# Nanobody edits against an Empedobacter carrier domain-containing protein

The site on this target, a carrier domain-containing protein from Empedobacter, posed a mixed chemical problem. Its loops set acidic side chains among aromatic and aliphatic ones, so a binder had to cover greasy surfaces without burying carboxylates unpaired. All structures and binding outcomes here were computed, and none was measured.

Target sequence (possibly one domain of the protein): MTLTDSIGKIITEIKYCYNPENKYGLQEFESFIKIDNDKLIQIPYFPTEEWNESETLKKFELARKVESKLIELILNLKIINYHFKYFENELDEMEKAIIELENGLYITEKNGPFGLTDVDLHSMHTIEFLKLKENIESEFEIKPLIIQ

Starting nanobody: QVQLQESGGGLVQPGGSLRLSCAASGFTVDRAIVGWFRQAPGKEREFVAASRPRLRTTNYADSVKGRFTISTDNAKNTVYLQMNSLNSGDTAVYYCAALVPEYDSSGNYVRKTYWGQGTQVTVSS

The predicted pose of the binder on its target:
Amino acid sequence: MTLTDSIGKIITEIKYCYNPENKYGLQEFESFIKIDNDKLIQIPYFPTEEWNESETLKKFELARKVESKLIELILNLKIINYHFKYFENELDEMEKAIIELENGLYITEKNGPFGLTDVDLHSMHTIEFLKLKENIESEFEIKPLIIQ
Amino acid sequence: QVQLQESGGGLVQPGGSLRLSCAASGFTVDRAIVGWFRQAPGKEREFVAASRPRLRTTNYADSVKGRFTISTDNAKNTVYLQMNSLNSGDTAVYYCAALVPEYDSSGNYVRKTYWGQGTQVTVSS
């Protein structure tokens, strides 16, 4: 399934997993999102990304449910759009998208400066997201998957 | 096959300087995130410095900011850590690390972390 196929779908479950191959004692953290109580997606790096459900299902089965007030706020919300960061007109392939949800909520995975993943999702409202776009350095741009 | 090989560790007096090198193979450092971590005895491994060479950006831990400099040489596919004004708190095994973009067997885009073997830095009188 593609990113476009996920637009308008409802988030029904979120789980986190640790990358068991991390050898330095910190685990890489990944979010797994179930939509319409059916398909599994991850927060994408590319506008053109497609998810292989069998691979994602294996990771999801190892994933742990983490209690968070943020998770309760985003359950049952529709995915409206994805936003990607570009540097000098090239996609920043090392950063994950920001997912836009209905009701002016935006979510992202918080990553450290070297891809260290914190154990949490972060959210912002439309005002904070617009300030992020306005204040970004001139070499960077944030572009939506769906223009409109 | 991705490999990272550190060199340049050793003994140094307080206030001294040392430069670590990390030779990379199997990927291009310009297209990755590269960096340094360190682990002192009895402590967890901690972040020191990172570079995104394509974006010409760097990040440093607060404890080393202003004293350490990360750099890269794309022609040699090598990452450096220049360490100045060393003190006893800098004694650790230093690890080179790379976050490398890859496609898995199903065609999904992933980032995978690779580590060097580590090089010992000891700051002692």

Numbering runs sequentially along each chain rather than by an antibody scheme. Each round edited the nanobody and was compared with the reference, the best design up to that point.

## Round 1: glycine in place of Arg52, glutamine in place of Ser106

This pair was predicted to weaken binding greatly, and the variant could not be placed reliably on the target. In CDR2, Arg52 had formed salt bridges with target Asp92 and Glu95 and rested against Met94, none of which glycine could reproduce. That loss was a plausible cause, although CDR3 Ser106, beside target Asn52, had also been enlarged.

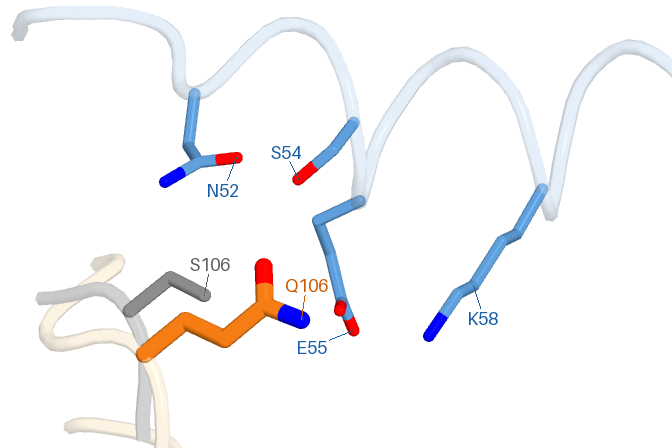
Glutamine in place of Ser106, laid onto the earlier pose near target Asn52 and Glu55, with the old side chain gray, the new one orange and target residues blue. Throughout, dashed lines are the polar contacts of just the one model drawn; the discussion ignores those that don't recur across predictions.

## Round 2: isoleucine in place of Leu99, asparagine in place of both Ser106 and Tyr109

These CDR3 edits were expected to hurt. Ile99 preserved contact with target Met94 and Phe114, while Asn106 only grazed the surface. Asn109 still reached target Tyr45 and the Glu93 backbone but gave up Phe46. Binder Tyr103 picked up Phe46, apparently without making up for the missing ring.

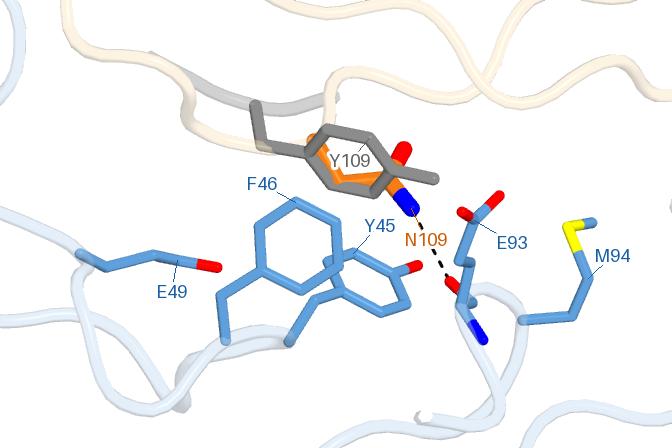
Asparagine in place of Tyr109, with target Tyr45, Phe46 and Glu93.

## Round 3: isoleucine in place of Leu55, phenylalanine in place of Tyr109

The pair was predicted to be harmless but brought no gain, so the starting design remained the reference. In CDR2, Ile55 lay against target Phe87 and Phe140 as leucine had. Phe109 stayed with target Tyr45 and Phe46 but lost the hydrogen bond to the Glu93 backbone, suggesting that the hydroxyl was dispensable.

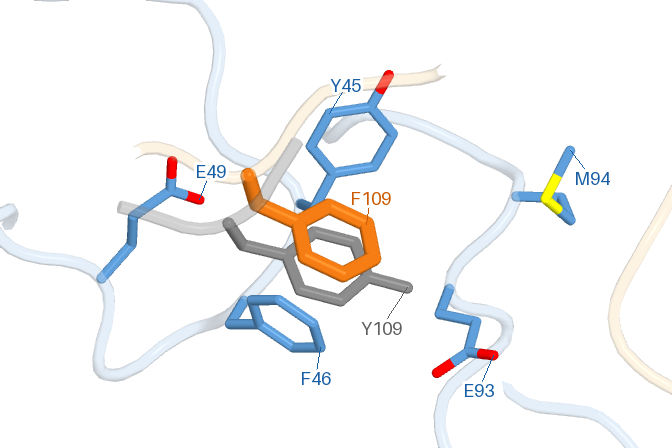
Phenylalanine in place of Tyr109, beside target Tyr45, Phe46 and Glu93.

## Round 4: isoleucine in place of Leu55, glycine in place of Ser106

This variant was a better predicted binder and became the reference. Ile55 kept the same aromatic partners, and Gly106 had little contact of its own. Nearby, binder Asn108 gained contact with target Trp51 and a hydrogen bond to Thr56, while the backbone of Tyr109 bonded to target Gln42. Glycine's flexibility may have let CDR3 settle closer, though neither edit was tested alone.

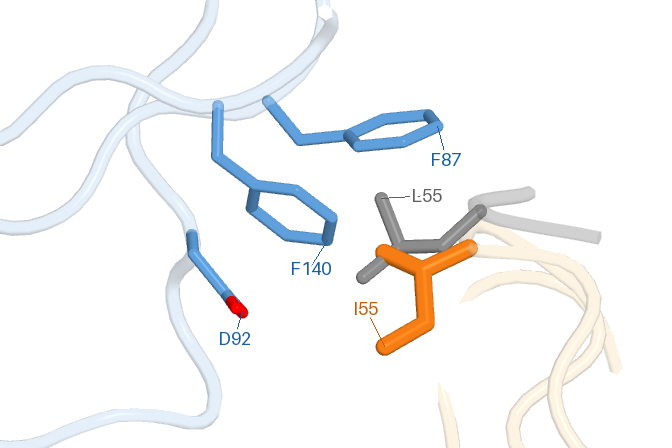
Isoleucine in place of Leu55, with target Phe87, Asp92 and Phe140.

## Round 5: tryptophan in place of Arg54, methionine in place of Asn108, phenylalanine in place of Tyr109

Together these edits were predicted to strengthen binding, and all were carried forward. In CDR2, Trp54 traded a salt bridge with target Glu90 for broad contact with Phe87, Glu90 and Asp92. In CDR3, Met108 exchanged asparagine's hydrogen bonds for a fit among target Phe32, Gln42, Thr56 and Lys59, while Phe109 held Tyr45 and Phe46 and reached Glu93. Burying more nonpolar surface probably outweighed the lost polar bonds.

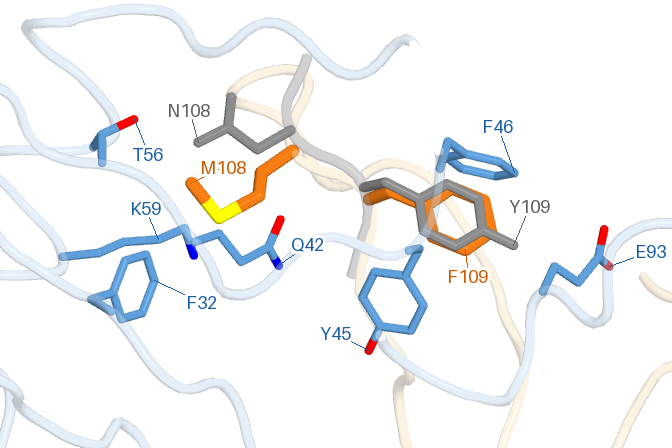
Methionine in place of Asn108 and phenylalanine in place of Tyr109, among target Phe32, Gln42, Tyr45, Phe46 and Lys59.

## Round 6: arginine in place of Thr57, methionine in place of Phe109, leucine in place of Val110

The variant underperformed in silico. Arg57 in CDR2 added a salt bridge with target Glu137 and contact with Phe140, and Leu110 in CDR3 met target Glu30 as valine had. However, Met109 lost target Glu93, and the backbone of binder Arg111 no longer bonded to Glu30. A flexible chain may have supported the loop less well than a flat ring.

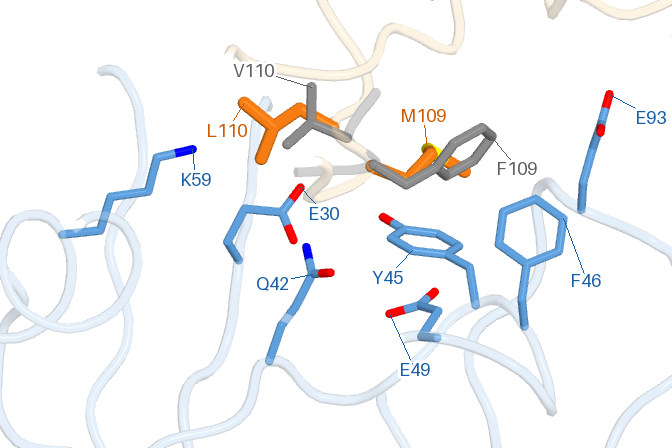
Methionine in place of Phe109 and leucine in place of Val110, near target Glu30, Tyr45, Phe46 and Glu93.

## Round 7: leucine in place of Ala50, isoleucine in place of Arg56

These CDR2 edits were predicted to be very harmful, leaving no dependable model of the complex. Ala50 had sat against target Phe114, where leucine may not have fitted. Isoleucine also could not replace the salt bridge between Arg56 and target Glu88, so either edit might have been responsible.

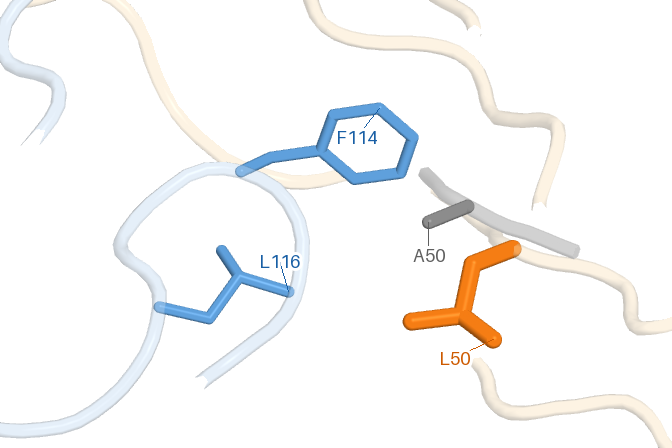
Leucine in place of Ala50, with target Phe114 and Leu116.

## Round 8: arginine in place of both Ala50 and Leu99, glycine in place of Met108

Binding was predicted to weaken sharply, and the nanobody's position became uncertain. Ala50 had touched target Phe114, and Leu99 had touched target Leu26 and Met94. Arginines probably brought unwelcome bulk and charge into these greasy surroundings, while glycine removed the methionine that had reached target Phe32.

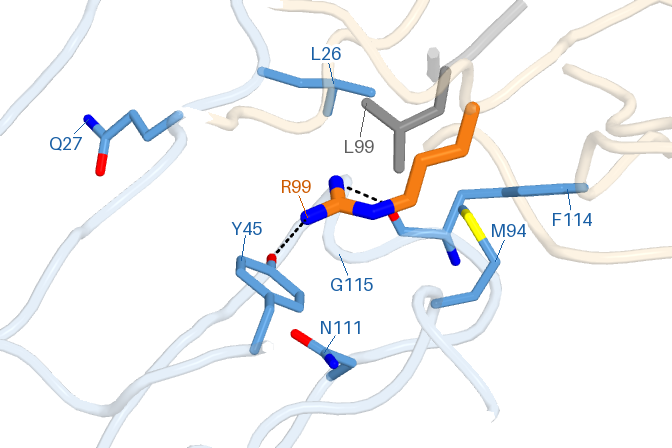
Arginine in place of Leu99, near target Leu26, Met94 and Phe114.

## Round 9: asparagine in place of Trp54, valine in place of Arg111

This was a much poorer predicted binder. Asn54 merely brushed target Phe87, abandoning most of the surface tryptophan had covered. In CDR3, Val111 still touched target Tyr45 and Met94 but lost the hydrogen bonds to those residues and Glu30, along with a salt bridge to target Glu109. Both shorter side chains probably lacked the necessary reach.

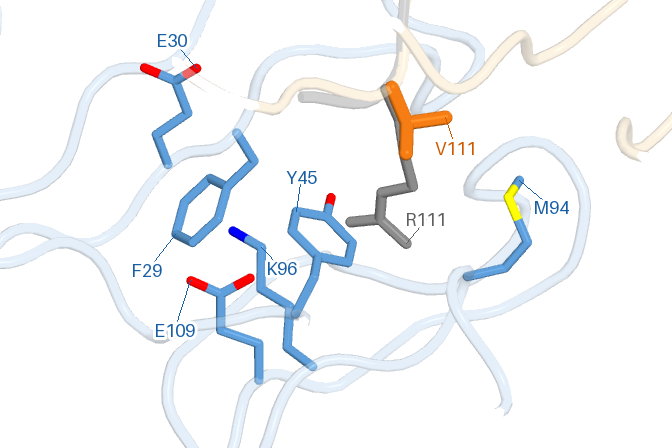
Valine in place of Arg111, with target Glu30, Tyr45, Met94 and Glu109.

## Round 10: threonine in place of Ile33, phenylalanine in place of Arg52, isoleucine in place of Val110

The combination was expected to hurt badly and yielded no trustworthy binding arrangement. In CDR1, Ile33 had covered target Met94, Pro113 and Phe114, a poor setting for threonine's hydroxyl. Phenylalanine could not replace the salt bridge from Arg52 to target Asp92, which echoed round 1. Isoleucine beside target Glu30 was chemically the mildest change.

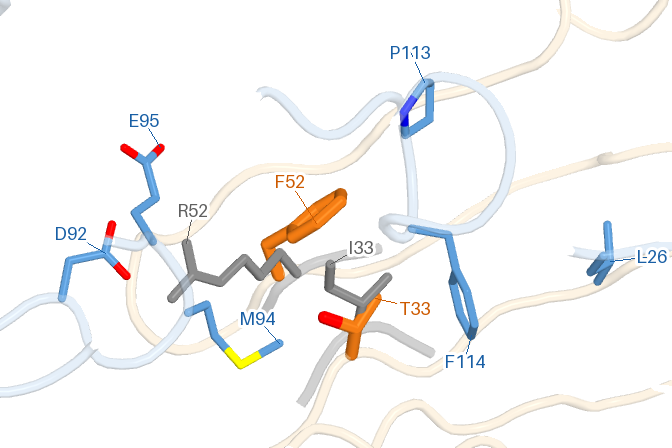
Phenylalanine in place of Arg52 and threonine in place of Ile33, near target Asp92, Met94, Pro113 and Phe114.

## Round 11: isoleucine in place of Tyr103, tyrosine in place of Phe109

These CDR3 edits were predicted to weaken binding. Ile103 lost tyrosine's faint contact with target Phe46. Tyr109 kept target Tyr45 and Phe46 but touched Glu49 instead of Glu93, and binder Pro101 also lost Glu93. Since the two rings at position 109 had seemed interchangeable in round 3, the hydroxyl could not simply be blamed.

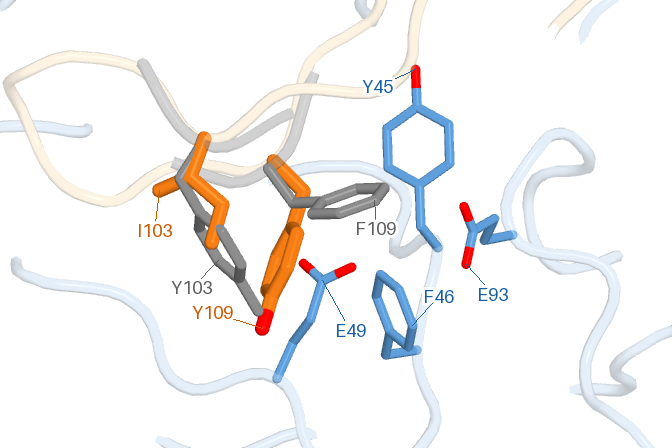
Tyrosine in place of Phe109 and isoleucine in place of Tyr103, with target Tyr45, Phe46, Glu49 and Glu93.

## Round 12: leucine in place of Ile33, lysine in place of Arg111

The variant outperformed the reference in silico and replaced it. Leu33 stayed on target Phe114, exchanging Met94 and Pro113 for Leu116. Lys111 retained contact with target Tyr45 and Met94 and the hydrogen bonds to Glu30 and the Met94 backbone. It lost the Tyr45 hydrogen bond and the salt bridge to target Glu109, but no longer crowded the like charge of target Lys96. That relief may have helped, although the contacts did not clearly explain the gain.

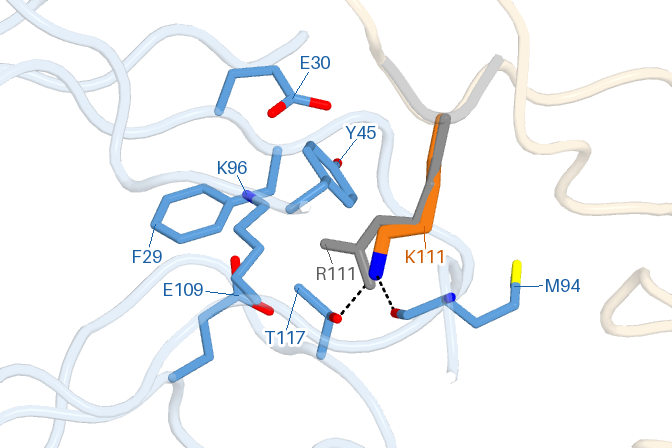
Lysine in place of Arg111, among target Glu30, Tyr45, Met94, Lys96 and Glu109.

## Round 13: serine in place of Arg31, arginine in place of Thr113

A large loss of binding was predicted, and the nanobody shifted on the target. In CDR1, Ser31 forfeited the salt bridges to target Glu90 and Glu93. At the end of CDR3, Thr113 had hydrogen-bonded with target Leu26 and Glu28, whereas arginine reached to Phe114, Gly115 and Leu116. Losing both anchors may have let the interface slide.

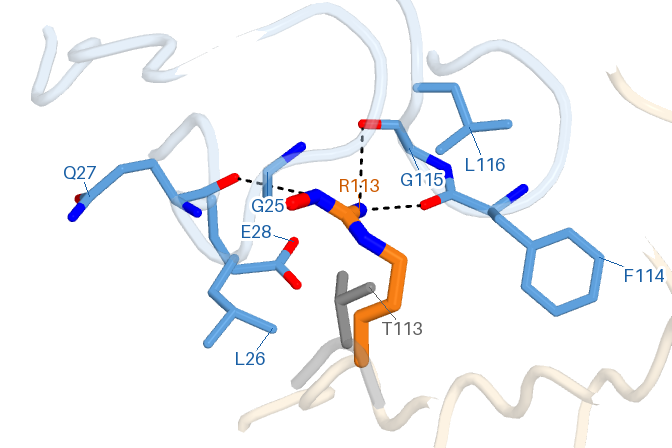
Arginine in place of Thr113, with target Leu26, Glu28, Phe114 and Leu116.

## Round 14: lysine in place of Arg31, valine in place of Phe109

This pair made a far poorer predicted binder, again with an altered orientation. Lys31 paired with target Glu90 but not Glu93, perhaps because an amine bridges carboxylates less readily than a guanidinium group. Val109 still touched target Tyr45 and Phe46 but lost Glu93 and the backbone bond to Gln42.

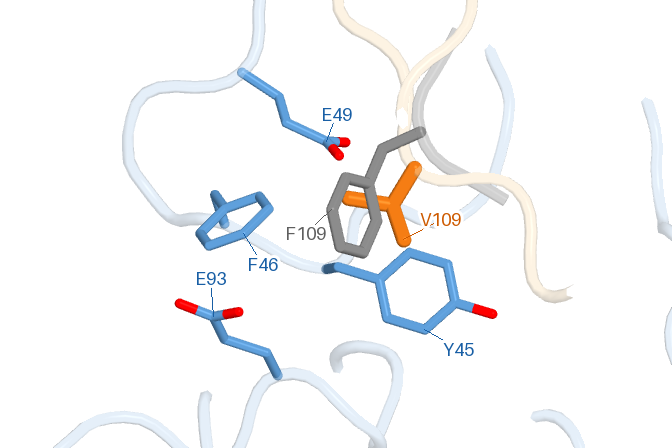
Valine in place of Phe109, beside target Tyr45, Phe46 and Glu93.

## Round 15: phenylalanine in place of Tyr103, isoleucine in place of Phe109, lysine in place of Thr113

The edits were predicted to be strongly harmful. Phe103 leaned on target Phe46, and Lys113 gained a salt bridge with target Glu28 at the expense of threonine's hydrogen bonds. Like valine, Ile109 lost target Gln42 and Glu93, and neighbouring Met108 lost target Phe32. Branching close to the backbone may have distorted this stretch of CDR3.

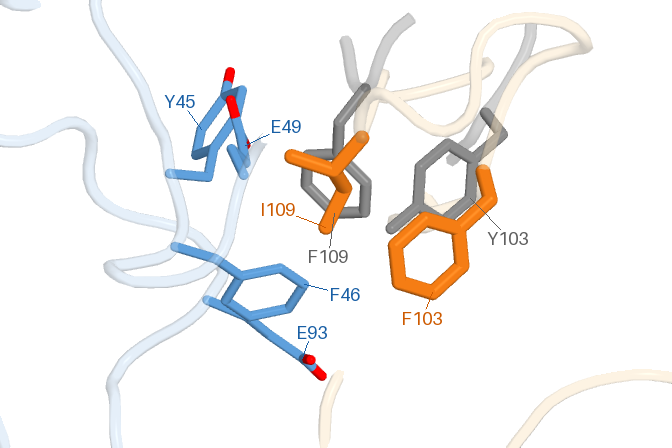
Isoleucine in place of Phe109 and phenylalanine in place of Tyr103, near target Tyr45, Phe46 and Glu93.

## Round 16: phenylalanine in place of Tyr103, asparagine in place of Gly106

This variant underperformed in silico. Phe103, like tyrosine, only skimmed target Phe46, and Asn106 added a hydrogen bond to target Glu55, so the contacts did not explain the decline. Every variant with asparagine or glutamine at position 106 had fared worse, hinting that the loop preferred a small residue there.

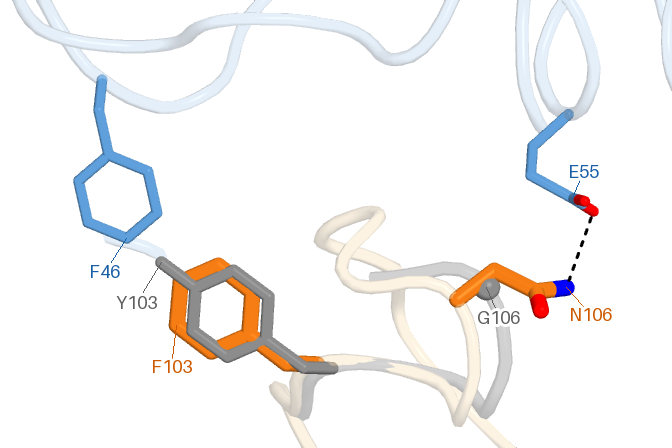
Asparagine in place of Gly106 and phenylalanine in place of Tyr103, with target Phe46 and Glu55.

## The resulting design

The round 12 design was the best overall, a far better predicted binder than the start, with a confidently modelled interface. It carried Leu33, Trp54, Ile55, Gly106, Met108, Phe109 and Lys111.

Final nanobody: QVQLQESGGGLVQPGGSLRLSCAASGFTVDRALVGWFRQAPGKEREFVAASRPWIRTTNYADSVKGRFTISTDNAKNTVYLQMNSLNSGDTAVYYCAALVPEYDSGGMFVKKTYWGQGTQVTVSS

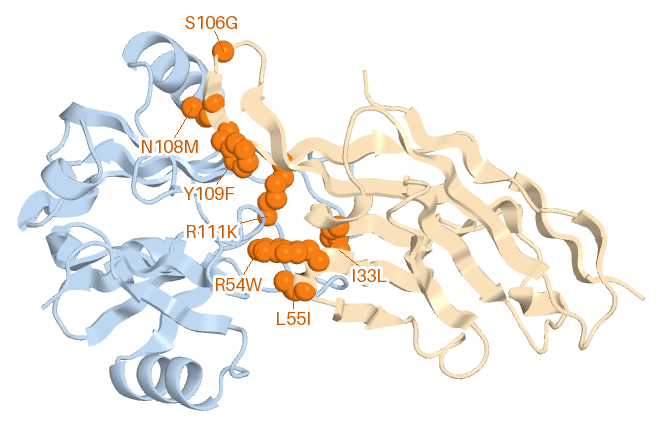
The final complex, with the target pale blue, the nanobody pale orange and side chains that differ from the start as orange spheres.

## What the predictions favored

Because edits came in groups, individual preferences remained inferences. The predictions favored arginine at binder positions 31, 52 and 56, facing the target's acidic stretch from Glu88 to Glu95. Around target Phe114 they favored nonpolar residues: binder Leu33, framework Phe37 and Phe47, and a small Ala50. Binder Trp54 suited target Phe87, as did isoleucine or leucine at 55.

In CDR3, they favored leucine at 99 against target Met94, glycine at 106, methionine at 108 toward target Phe32, and an aromatic ring at 109 against target Tyr45 and Phe46. A long basic side chain suited position 111, and threonine at 113 supplied hydrogen bonds to target Leu26 and Glu28.

The predictions argued against removing the anchoring arginines, putting bulk at 50 or charge at 99, and replacing the rings at 54 or 109 with smaller side chains. A new salt bridge or hydrogen bond was no guarantee of better predicted binding.